Substitutions at an antibody interface with a bacterial UPF0235 protein

The surface covered by the starting antibody Fv on its target, the bacterial UPF0235 protein ENG29_02130, comprised several strands, a short loop and one side of a helix. The heavy chain lay against the helix, the light chain mainly against the strands, and both met the loop. All structures and binding outcomes described here were computed, not measured.

Target sequence: MAEVNVRVYPGSAIGSIKEATDTIIRIAIKEQAREGKANRALISFLSKALSIPKSRITIVRGNKSRDKVIRIEALRIEEIINRLNKKMKP

Starting design: VH: QVQLQESGPGLVKPSETLSLTCTVSGGSWSFAKWSWIRQPPGKGLEWIGYIYGYVNTKYNPSLKSRVTISVDTAKNQFSLNLNSVTAADTAVYYCARFTRTGTHVYGEPSYSGVWGQGTPVTVSS VL: DIVMTQSPLSLPVTPGEPASMSCRSSQSLLLPNGDNLLDWYLQKPGQSPQLLIYLASNRASGVSDRFSGSGSGTNFTLKISRVEAEDVGVYYCMQRLHPPRTFGPGTKVDIK

Predicted starting complex, target first:
């Protein structure tokens, strides 16, 4: 289990991982920041990128903020970062 | 214990490419930011960029079109290429390794920042 | 770019006495987990920079407990409880929240 810092960029043209390091993960999503849509889209994005079920992904801090702490169960931070880097452009 | 050593020419002509190599002993290539920083004479420090995970690069926007950082693990080296240099690129160039240390199982990891000793580069006709 | 400023730029000190210097950032360096992405480096004369403090308040391995860092958000302080002759050099703060990583202009510490 790991907790990671995530900065979200809502309303982007394309969903993407802008940065993935042990310090911070920066993710663009297409959804606008309104009424939980951005949060649900973020959880879906991470679930697909990490190949884990949504139930292993929890926003533990920053529900209404672009800056979040996200808990990811049953993965070490090194594996989280490795999987996200594989999904980034070469 | 990780050690870093810069090498390369101390003099480069304007408009040419500055090429520097950092030789690494010890430490893991994975999960570290292999970085270049420079210091013009009598001035402060300027971050050039890093490479992370062998292919993920971040460059200072002021240099981005001229900079390439790459890794050659077979030679235990990472490199800086800076194209089209001018007198403004005269500086001491440092390589550095930044990483978390320790296992994050039962305690808070610490942080490591190891620098080479620096290599002076002059850009002059 | 996140602009880093430091004061004073020159800090004459007397051995045995305390010293203090500050660093300010143009944007908050605070992450939601409580970490401030601000490090302090010392560059002794003729040497490369060495890490003193990471994440605003943690001493790097082998650094004397005479050094302490504090602060949060945009305002940070480095203190030396009792200055020694080997503390001479230029102290830089650096932010690593957002590329490009940026350094302050430095505080030069010299013996009076």
């Amino acid at each position: 289990m790991a907790e990671v810092n995530v900065r979200v960029y809502p309303g982007s043209a394309i969903g993407s991982i802008k940065e993935a390091t042990d310090t911070i993960i920066r993710i663009a999503i297409k959804e606008q920041a309104r009424e939980g849509k951005a949060n649900r889209a973020l959880i879906s994005f991470l679930s697909k990128a990490l190949s884990i079920p949504k139930s292993r992904i929890t926003i533990v801090r920053g529900n209404k903020s672009r800056d979040k702490v996200i808990r990811i169960e049953a993965l070490r931070i090194e594996e989280i970062i490795n999987r996200l880097n594989k999904k980034m452009k070469p | 214990q990780v050690q870093l050593q810069e090498s390369g020419p101390g003099l480069v002509k304007p408009s040419e490419t500055l090429s520097l190599t950092c030789t690494v002993s010890g430490g893991s290539w994975s999960f570290a930011k292999w970085s270049w920083i420079r210091q013009p004479p009598g001035k402060g420090l300027e971050w050039i960029g890093y490479i992370y995970g062998y292919v993920n690069t971040k460059y200072n926007p002021s240099l981005k079109s001229r900079v390439t950082i790459s890794v050659d693990t077979a030679k235990n080296q990472f490199s800086l290429n800076l194209n089209s240099v001018t007198a403004a690129d005269t500086a001491v160039y440092y390589c550095a390794r930044f990483t978390r240390t320790g296992t994050h199982v039962y305690g808070e990891p610490s942080y490591s920042g190891v620098w080479g000793q620096g290599t002076p580069v002059t850009v002059s006709s | 770019d996140i602009v880093m400023t430091q004061s004073p730029l020159s800090l004459p000190v007397t051995p045995g006495e305390p010293a203090s210097m500050s660093c300010r950032s143009s944007q908050s360096l605070l992450l939601p987990n409580g970490d401030n992405l601000l490090d302090w480096y010392l560059q002794k004369p003729g040497q490369s920079p060495q890490l003193l403090i990471y994440l605003a308040s943690n001493r790097a391995s082998g650094v004397s407990d005479r050094f302490s860092g504090s602060g949060s958000g945009t305002n940070f302080t480095l203190k030396i409880s009792r200055v020694e002759a080997e503390d001479v050099g230029v102290y830089y703060c650096m932010q690593r929240l957002h590329p490009p990583r940026t350094f302050g202009p430095g505080t030069k510490v010299d013996i009076k």

Residues were numbered sequentially along each chain. Each design was made from, and compared with, the best one so far, termed the template.

1. With glutamate in place of light-chain Leu97 and phenylalanine in place of light-chain Pro99, predicted affinity fell. The Leu97 backbone had hydrogen-bonded to target Arg26, whereas Pro99 had made no stable contact. The variant could not be placed reliably on the target, so the cause remained unclear.

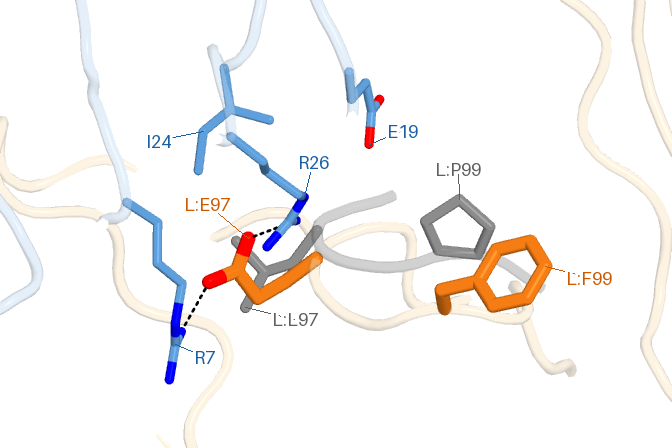
Light-chain Leu97Glu and Pro99Phe near target Glu19, Ile24 and Arg26, with old side chains gray, new ones orange and target residues blue. Only one of the repeated predictions is pictured each time, with dashes for its possible hydrogen bonds; the text goes by what most predictions agree on, which may be fewer bonds.

2. Tyrosine in place of light-chain Gly34 registered as level in predicted affinity. Glycine had only grazed target Arg61, and the aromatic ring packed against it. This added contact brought no evident benefit, and the starting design remained the template.

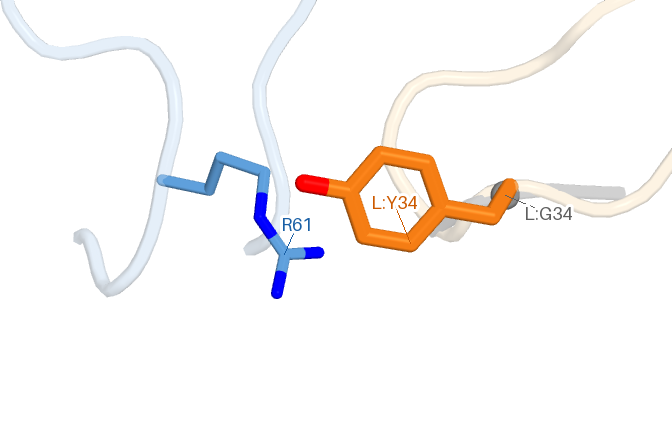
Light-chain Gly34Tyr beside target Arg61.

3. Glutamate in place of heavy-chain Val105, with glutamine in place of light-chain Leu31, seemed to do little to modelled binding. Neither residue at heavy-chain position 105 engaged the target steadily. Gln31 kept the packing against target Asn5 and added hydrogen bonds to it and to the backbone of target Thr23. These bonds may merely have repaid the cost of removing polar groups from water, and neither substitution was retained.

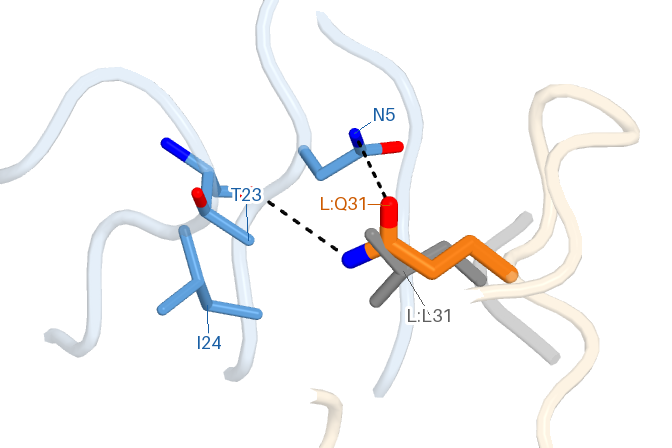
Light-chain Leu31Gln with target Asn5, Thr23 and Ile24.

4. With arginine in place of heavy-chain Tyr50 and glycine in place of heavy-chain Tyr52, computed affinity declined. Tyr50 had brushed target Glu19 and Thr21, while Tyr52 had rested against target Thr21 and Ile81. Removing the latter ring plausibly cost packing between strand and helix, but no dependable binding arrangement emerged and the two effects could not be separated.

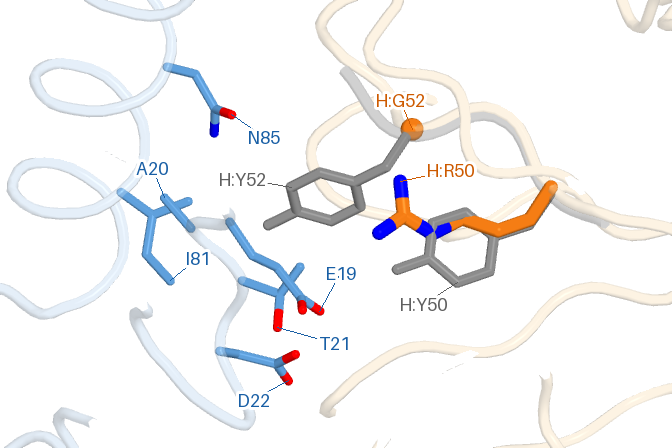
Heavy-chain Tyr50Arg and Tyr52Gly, superposed on the earlier pose, near target Glu19, Thr21 and Ile81.

5. Tyrosine in place of light-chain Leu31, with tryptophan in place of light-chain His98, registered a drop in predicted affinity. Leu31 had lain against target Asn5, and His98 had scarcely reached target Arg26. The larger rings may have been hard to accommodate, although the variant's placement was too uncertain to show this.

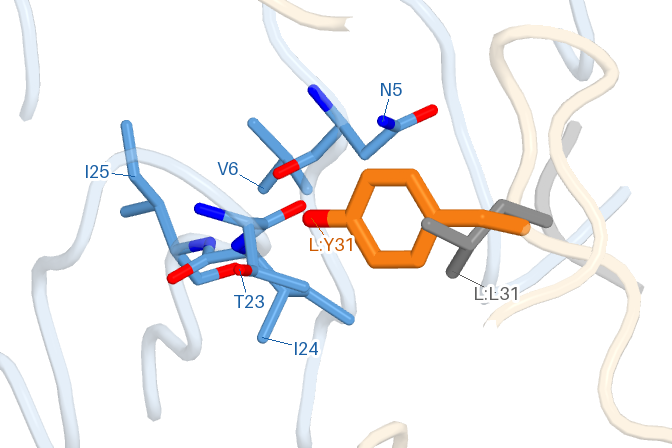
Light-chain Leu31Tyr, superposed on the earlier pose, near target Asn5, Thr23 and Ile24.

6. Glutamine in place of heavy-chain Asn56 seemed to help modelled binding. Asparagine had hydrogen-bonded to target Asn85 in the helix. Glutamine preserved that bond, added one to the backbone of target Ala20, and packed against target Ala20 and Met88. One extra methylene apparently allowed the amide to bridge helix and strand. This design became the template.

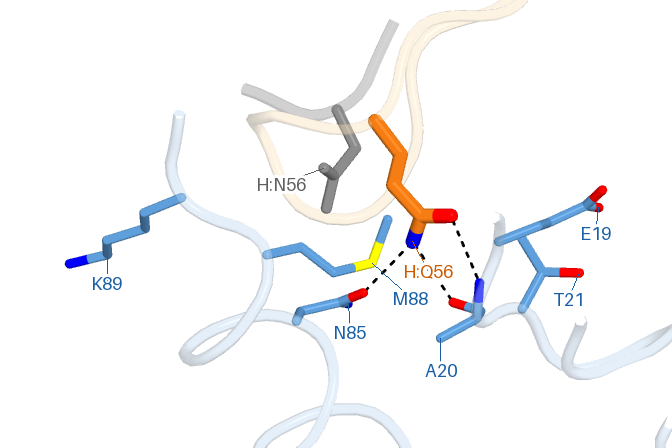
Heavy-chain Asn56Gln among target Ala20, Asn85 and Met88.

7. With leucine in place of heavy-chain Thr101 and tyrosine in place of light-chain Leu37, predicted affinity rose. Heavy-chain position 101 lacked persistent target contact before and after. Tyr37 maintained the packing against target Thr23 and gained a hydrogen bond to target Asn5. That bond offered a possible explanation, though an indirect effect of Leu101 could not be excluded. Both substitutions were carried forward.

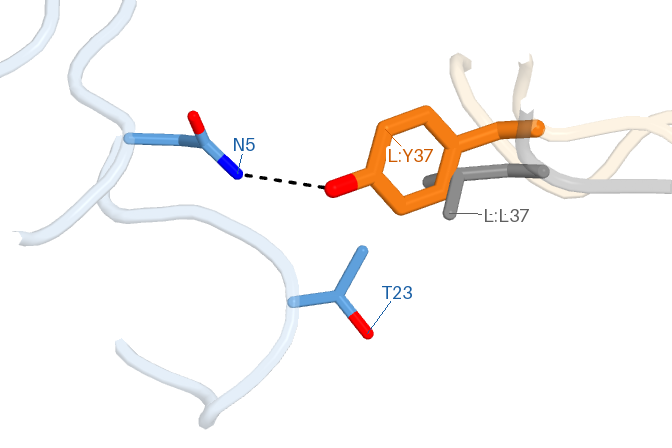
Light-chain Leu37Tyr with target Asn5 and Thr23.

8. Tyrosine in place of heavy-chain Arg100, with leucine in place of heavy-chain Thr103, moved computed affinity down. Arg100 had only skimmed target Asp22, whereas Tyr100 packed against it and hydrogen-bonded to it through the backbone. Leu103 reached target Ile77 and Glu78, where threonine had held no steady contact. These gains did not explain the decline, which may have reflected the loss of positive charge near an acidic residue.

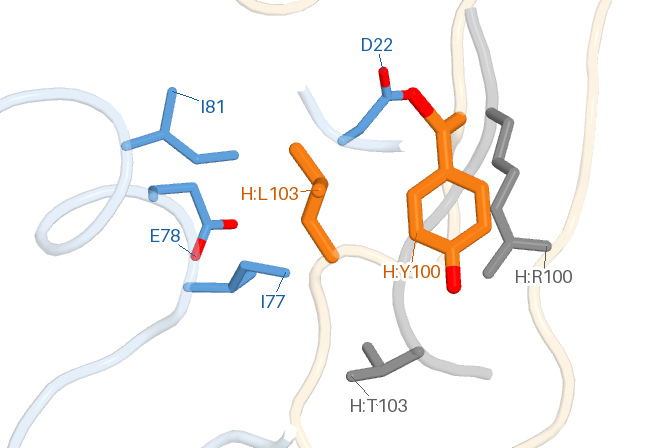
Heavy-chain Arg100Tyr and Thr103Leu with target Asp22, Ile77 and Glu78.

9. Tyrosine in place of heavy-chain Arg100, made alone, appeared to hurt predicted binding. Both residues made only marginal contact with target Asp22, so the contacts gave no explanation. The substitution was nevertheless unfavorable by itself, consistent with a longer-range attraction between arginine and aspartate that a neutral ring could not supply.

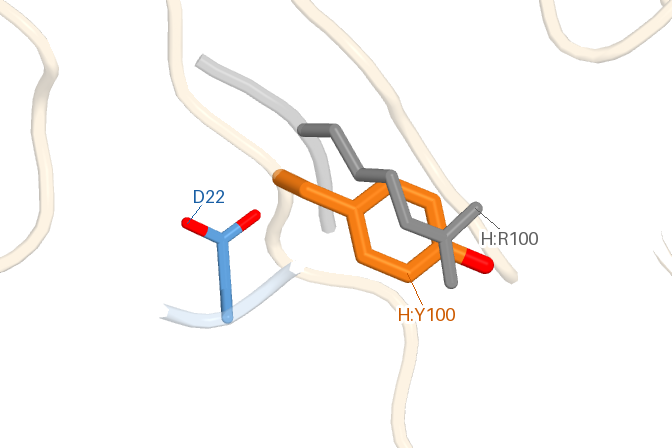
Heavy-chain Arg100Tyr beside target Asp22.

10. With serine in place of heavy-chain Lys33 and isoleucine in place of light-chain Tyr37, predicted affinity rose sharply. Lys33 had packed against target Thr21 and hydrogen-bonded to it and to target Thr23, while serine made no lasting contact. Ile37 still packed against target Thr23 but lacked the bond to target Asn5. Elsewhere, heavy-chain Phe31 gained packing against target Asp22 and Ile77, and heavy-chain Tyr52 gained a hydrogen bond to that aspartate, although heavy-chain Gln56 lost its bond to target Asn85. Smaller side chains may have let the aromatic residues settle more closely. Both substitutions entered the template.

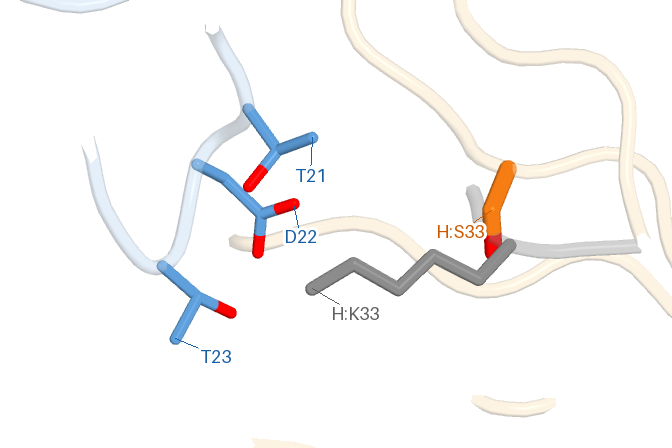
Heavy-chain Lys33Ser with target Thr21, Asp22 and Thr23.

11. Tyrosines in place of heavy-chain Arg100 and Gly102 registered a fall in computed affinity. In this template Arg100 packed against target Asp22 and Ile77; Tyr100 instead met target Asp22 and Thr23. Tyr102 just reached target Ile77, where glycine had made no regular contact. Heavy-chain Phe31 lost its packing against target Asp22 and Ile77, which hydrogen bonds gained elsewhere apparently did not offset.

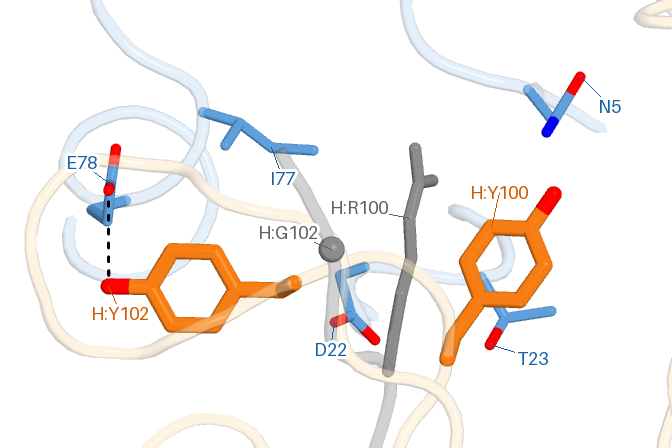
Heavy-chain Arg100Tyr and Gly102Tyr near target Asp22, Thr23 and Ile77, with the old binder superposed on the new pose.

12. Asparagine in place of heavy-chain Lys58, with tyrosine in place of heavy-chain Arg100, seemed to harm modelled binding greatly. Lys58 had lain against target Glu19, a contact that the shorter, neutral asparagine did not sustain. Tyr100 again exchanged target Ile77 for Thr23, and its backbone bonded to target Asp22. Heavy-chain Phe31 lost the same packing as before, and heavy-chain Val55 left target Asn85. Removing two positive charges near acidic residues may have compounded the damage.

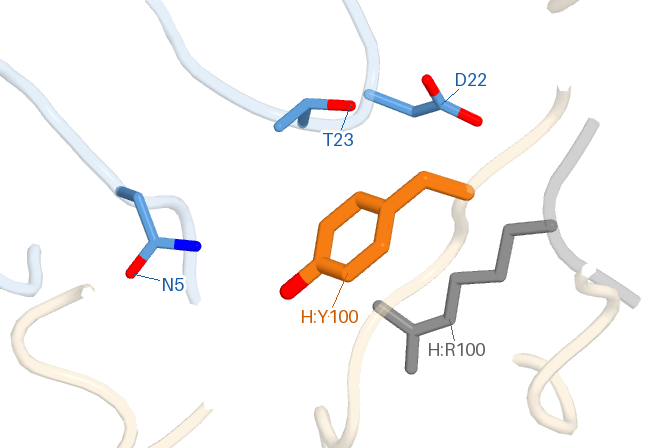
Heavy-chain Arg100Tyr near target Asn5, Asp22 and Thr23, with the old binder superposed on the new pose.

13. With lysine in place of heavy-chain Ser33 and tyrosine in place of heavy-chain Gly102, predicted affinity fell steeply. Neither outgoing residue had held a steady contact. Lys33 packed against target Thr21 and bonded to target Thr23, and Tyr102 rested against target Ile77. However, heavy-chain Phe31 withdrew from target Asp22 and Ile77, and heavy-chain Tyr52 lost its bond to the backbone of that aspartate, suggesting that the new contacts displaced more valuable ones.

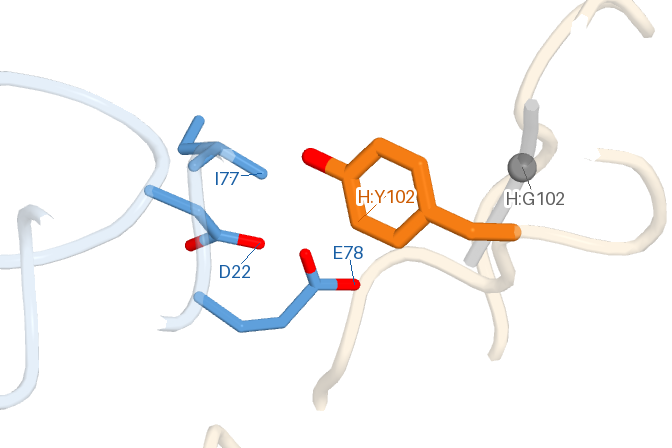
Heavy-chain Gly102Tyr with target Asp22, Ile77 and Glu78.

14. Arginine in place of heavy-chain Ser30, with tyrosine in place of heavy-chain Arg100, shifted computed affinity downward. Arg30, like serine, only grazed target Asn82. Tyr100 once more met target Asp22 and Thr23 instead of Asp22 and Ile77, and heavy-chain Phe31 and Val55 lost packing as in design 12. The resemblance to other Tyr100 designs suggested a shared cause, although the effect of Arg30 was not isolated.

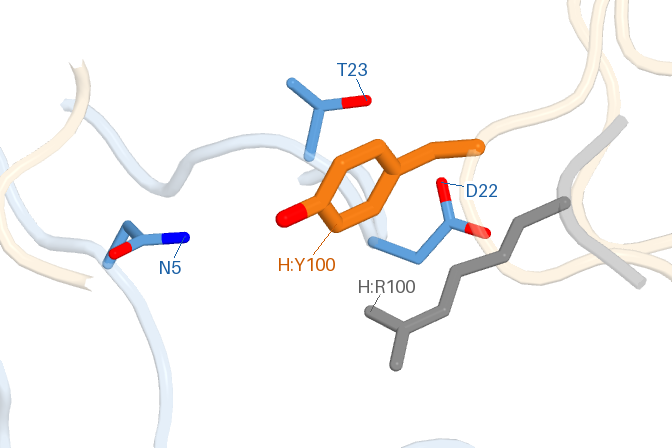
Heavy-chain Arg100Tyr with target Asn5, Asp22 and Thr23, the old binder overlaid on the new pose.

15. Tyrosines in place of heavy-chain Lys58 and His104 appeared to weaken predicted binding severely. Tyr58 gave up target Glu19, packed against target Thr21, and hydrogen-bonded to target Asn85 and the Ala20 backbone. Tyr104 reached target Glu3, whereas histidine had lacked a stable partner. The antibody shifted, and despite gains elsewhere, heavy-chain Phe31 lost target Asp22 and Ile81 while heavy-chain Tyr52 lost target Thr21. The added rings may thus have unseated the existing ones.

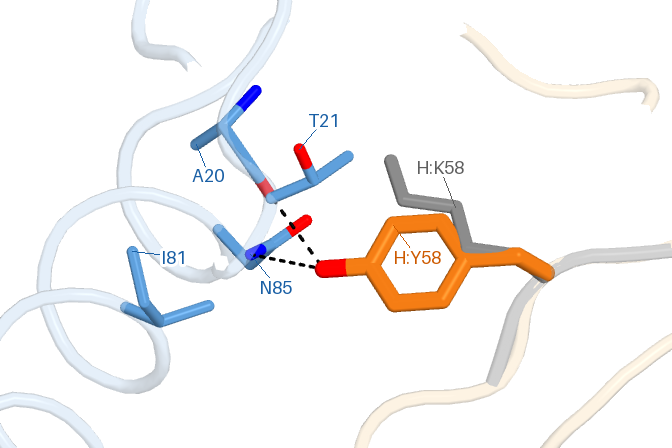
Heavy-chain Lys58Tyr near target Ala20, Thr21 and Asn85, with the old binder superposed on the new pose.

16. With lysine in place of heavy-chain Ser33 as the sole substitution, predicted affinity dropped sharply. Unlike serine, lysine engaged the target, packing against Thr21, hydrogen-bonding to Thr23 and forming a salt bridge with Asp22. Heavy-chain Gln56 also regained its bond to target Asn85. Yet heavy-chain Phe31 lost target Asp22 and Ile77, and heavy-chain Tyr52 lost a bond to the aspartate. This reversal isolated the value of serine, which probably lay in leaving room for those rings.

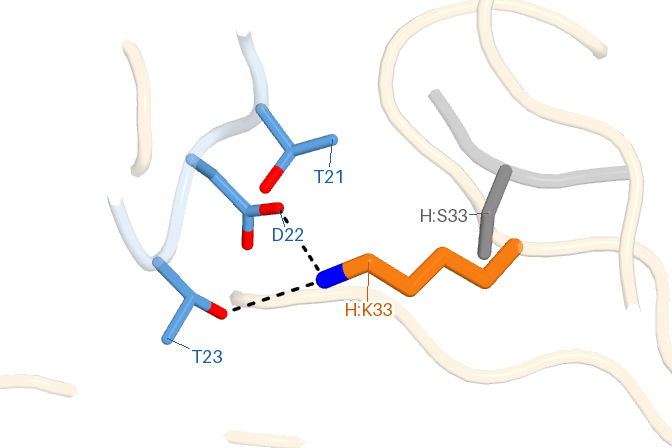
Heavy-chain Ser33Lys with target Thr21, Asp22 and Thr23.

Design 10 was the best overall, with a confidently modelled interface and far stronger predicted binding than the starting design. It carried heavy-chain Ser33, Gln56 and Leu101 and light-chain Ile37.

Final design: VH: QVQLQESGPGLVKPSETLSLTCTVSGGSWSFASWSWIRQPPGKGLEWIGYIYGYVQTKYNPSLKSRVTISVDTAKNQFSLNLNSVTAADTAVYYCARFTRLGTHVYGEPSYSGVWGQGTPVTVSS VL: DIVMTQSPLSLPVTPGEPASMSCRSSQSLLLPNGDNILDWYLQKPGQSPQLLIYLASNRASGVSDRFSGSGSGTNFTLKISRVEAEDVGVYYCMQRLHPPRTFGPGTKVDIK

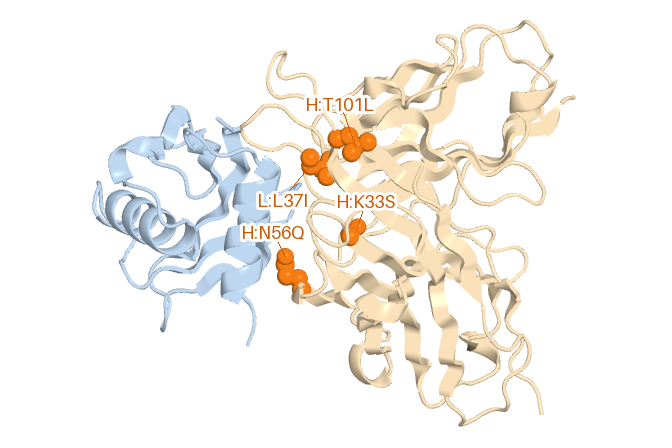
The final complex, with the target pale blue, the binder pale orange and side chains differing from the start as orange spheres.

Taken together, the predictions favored an interface built around two heavy-chain aromatic residues: Phe31 against target Asp22, Ile77, Glu78 and Ile81, and Tyr52 against target Thr21 and Ile81, with hydrogen bonds to Asp22. In the same chain they favored a small residue at 33, glutamine at 56 to reach target Ala20 and Met88, and arginine at 100 beside target Asp22 and Ile77. Heavy-chain Lys58, beside target Glu19, also seemed worth keeping, although it was never replaced alone.

The light chain supported this arrangement through Leu31 and Asn33 against target Asn5, Ile37 and Arg96 at target Thr23, and backbone hydrogen bonds from Pro32 and Leu97 to target Arg61 and Arg26, respectively. The predictions disfavored lysine at heavy-chain 33, tyrosine at heavy-chain 100 and, more generally, new contacts, even a salt bridge, gained at the expense of heavy-chain Phe31 and Tyr52.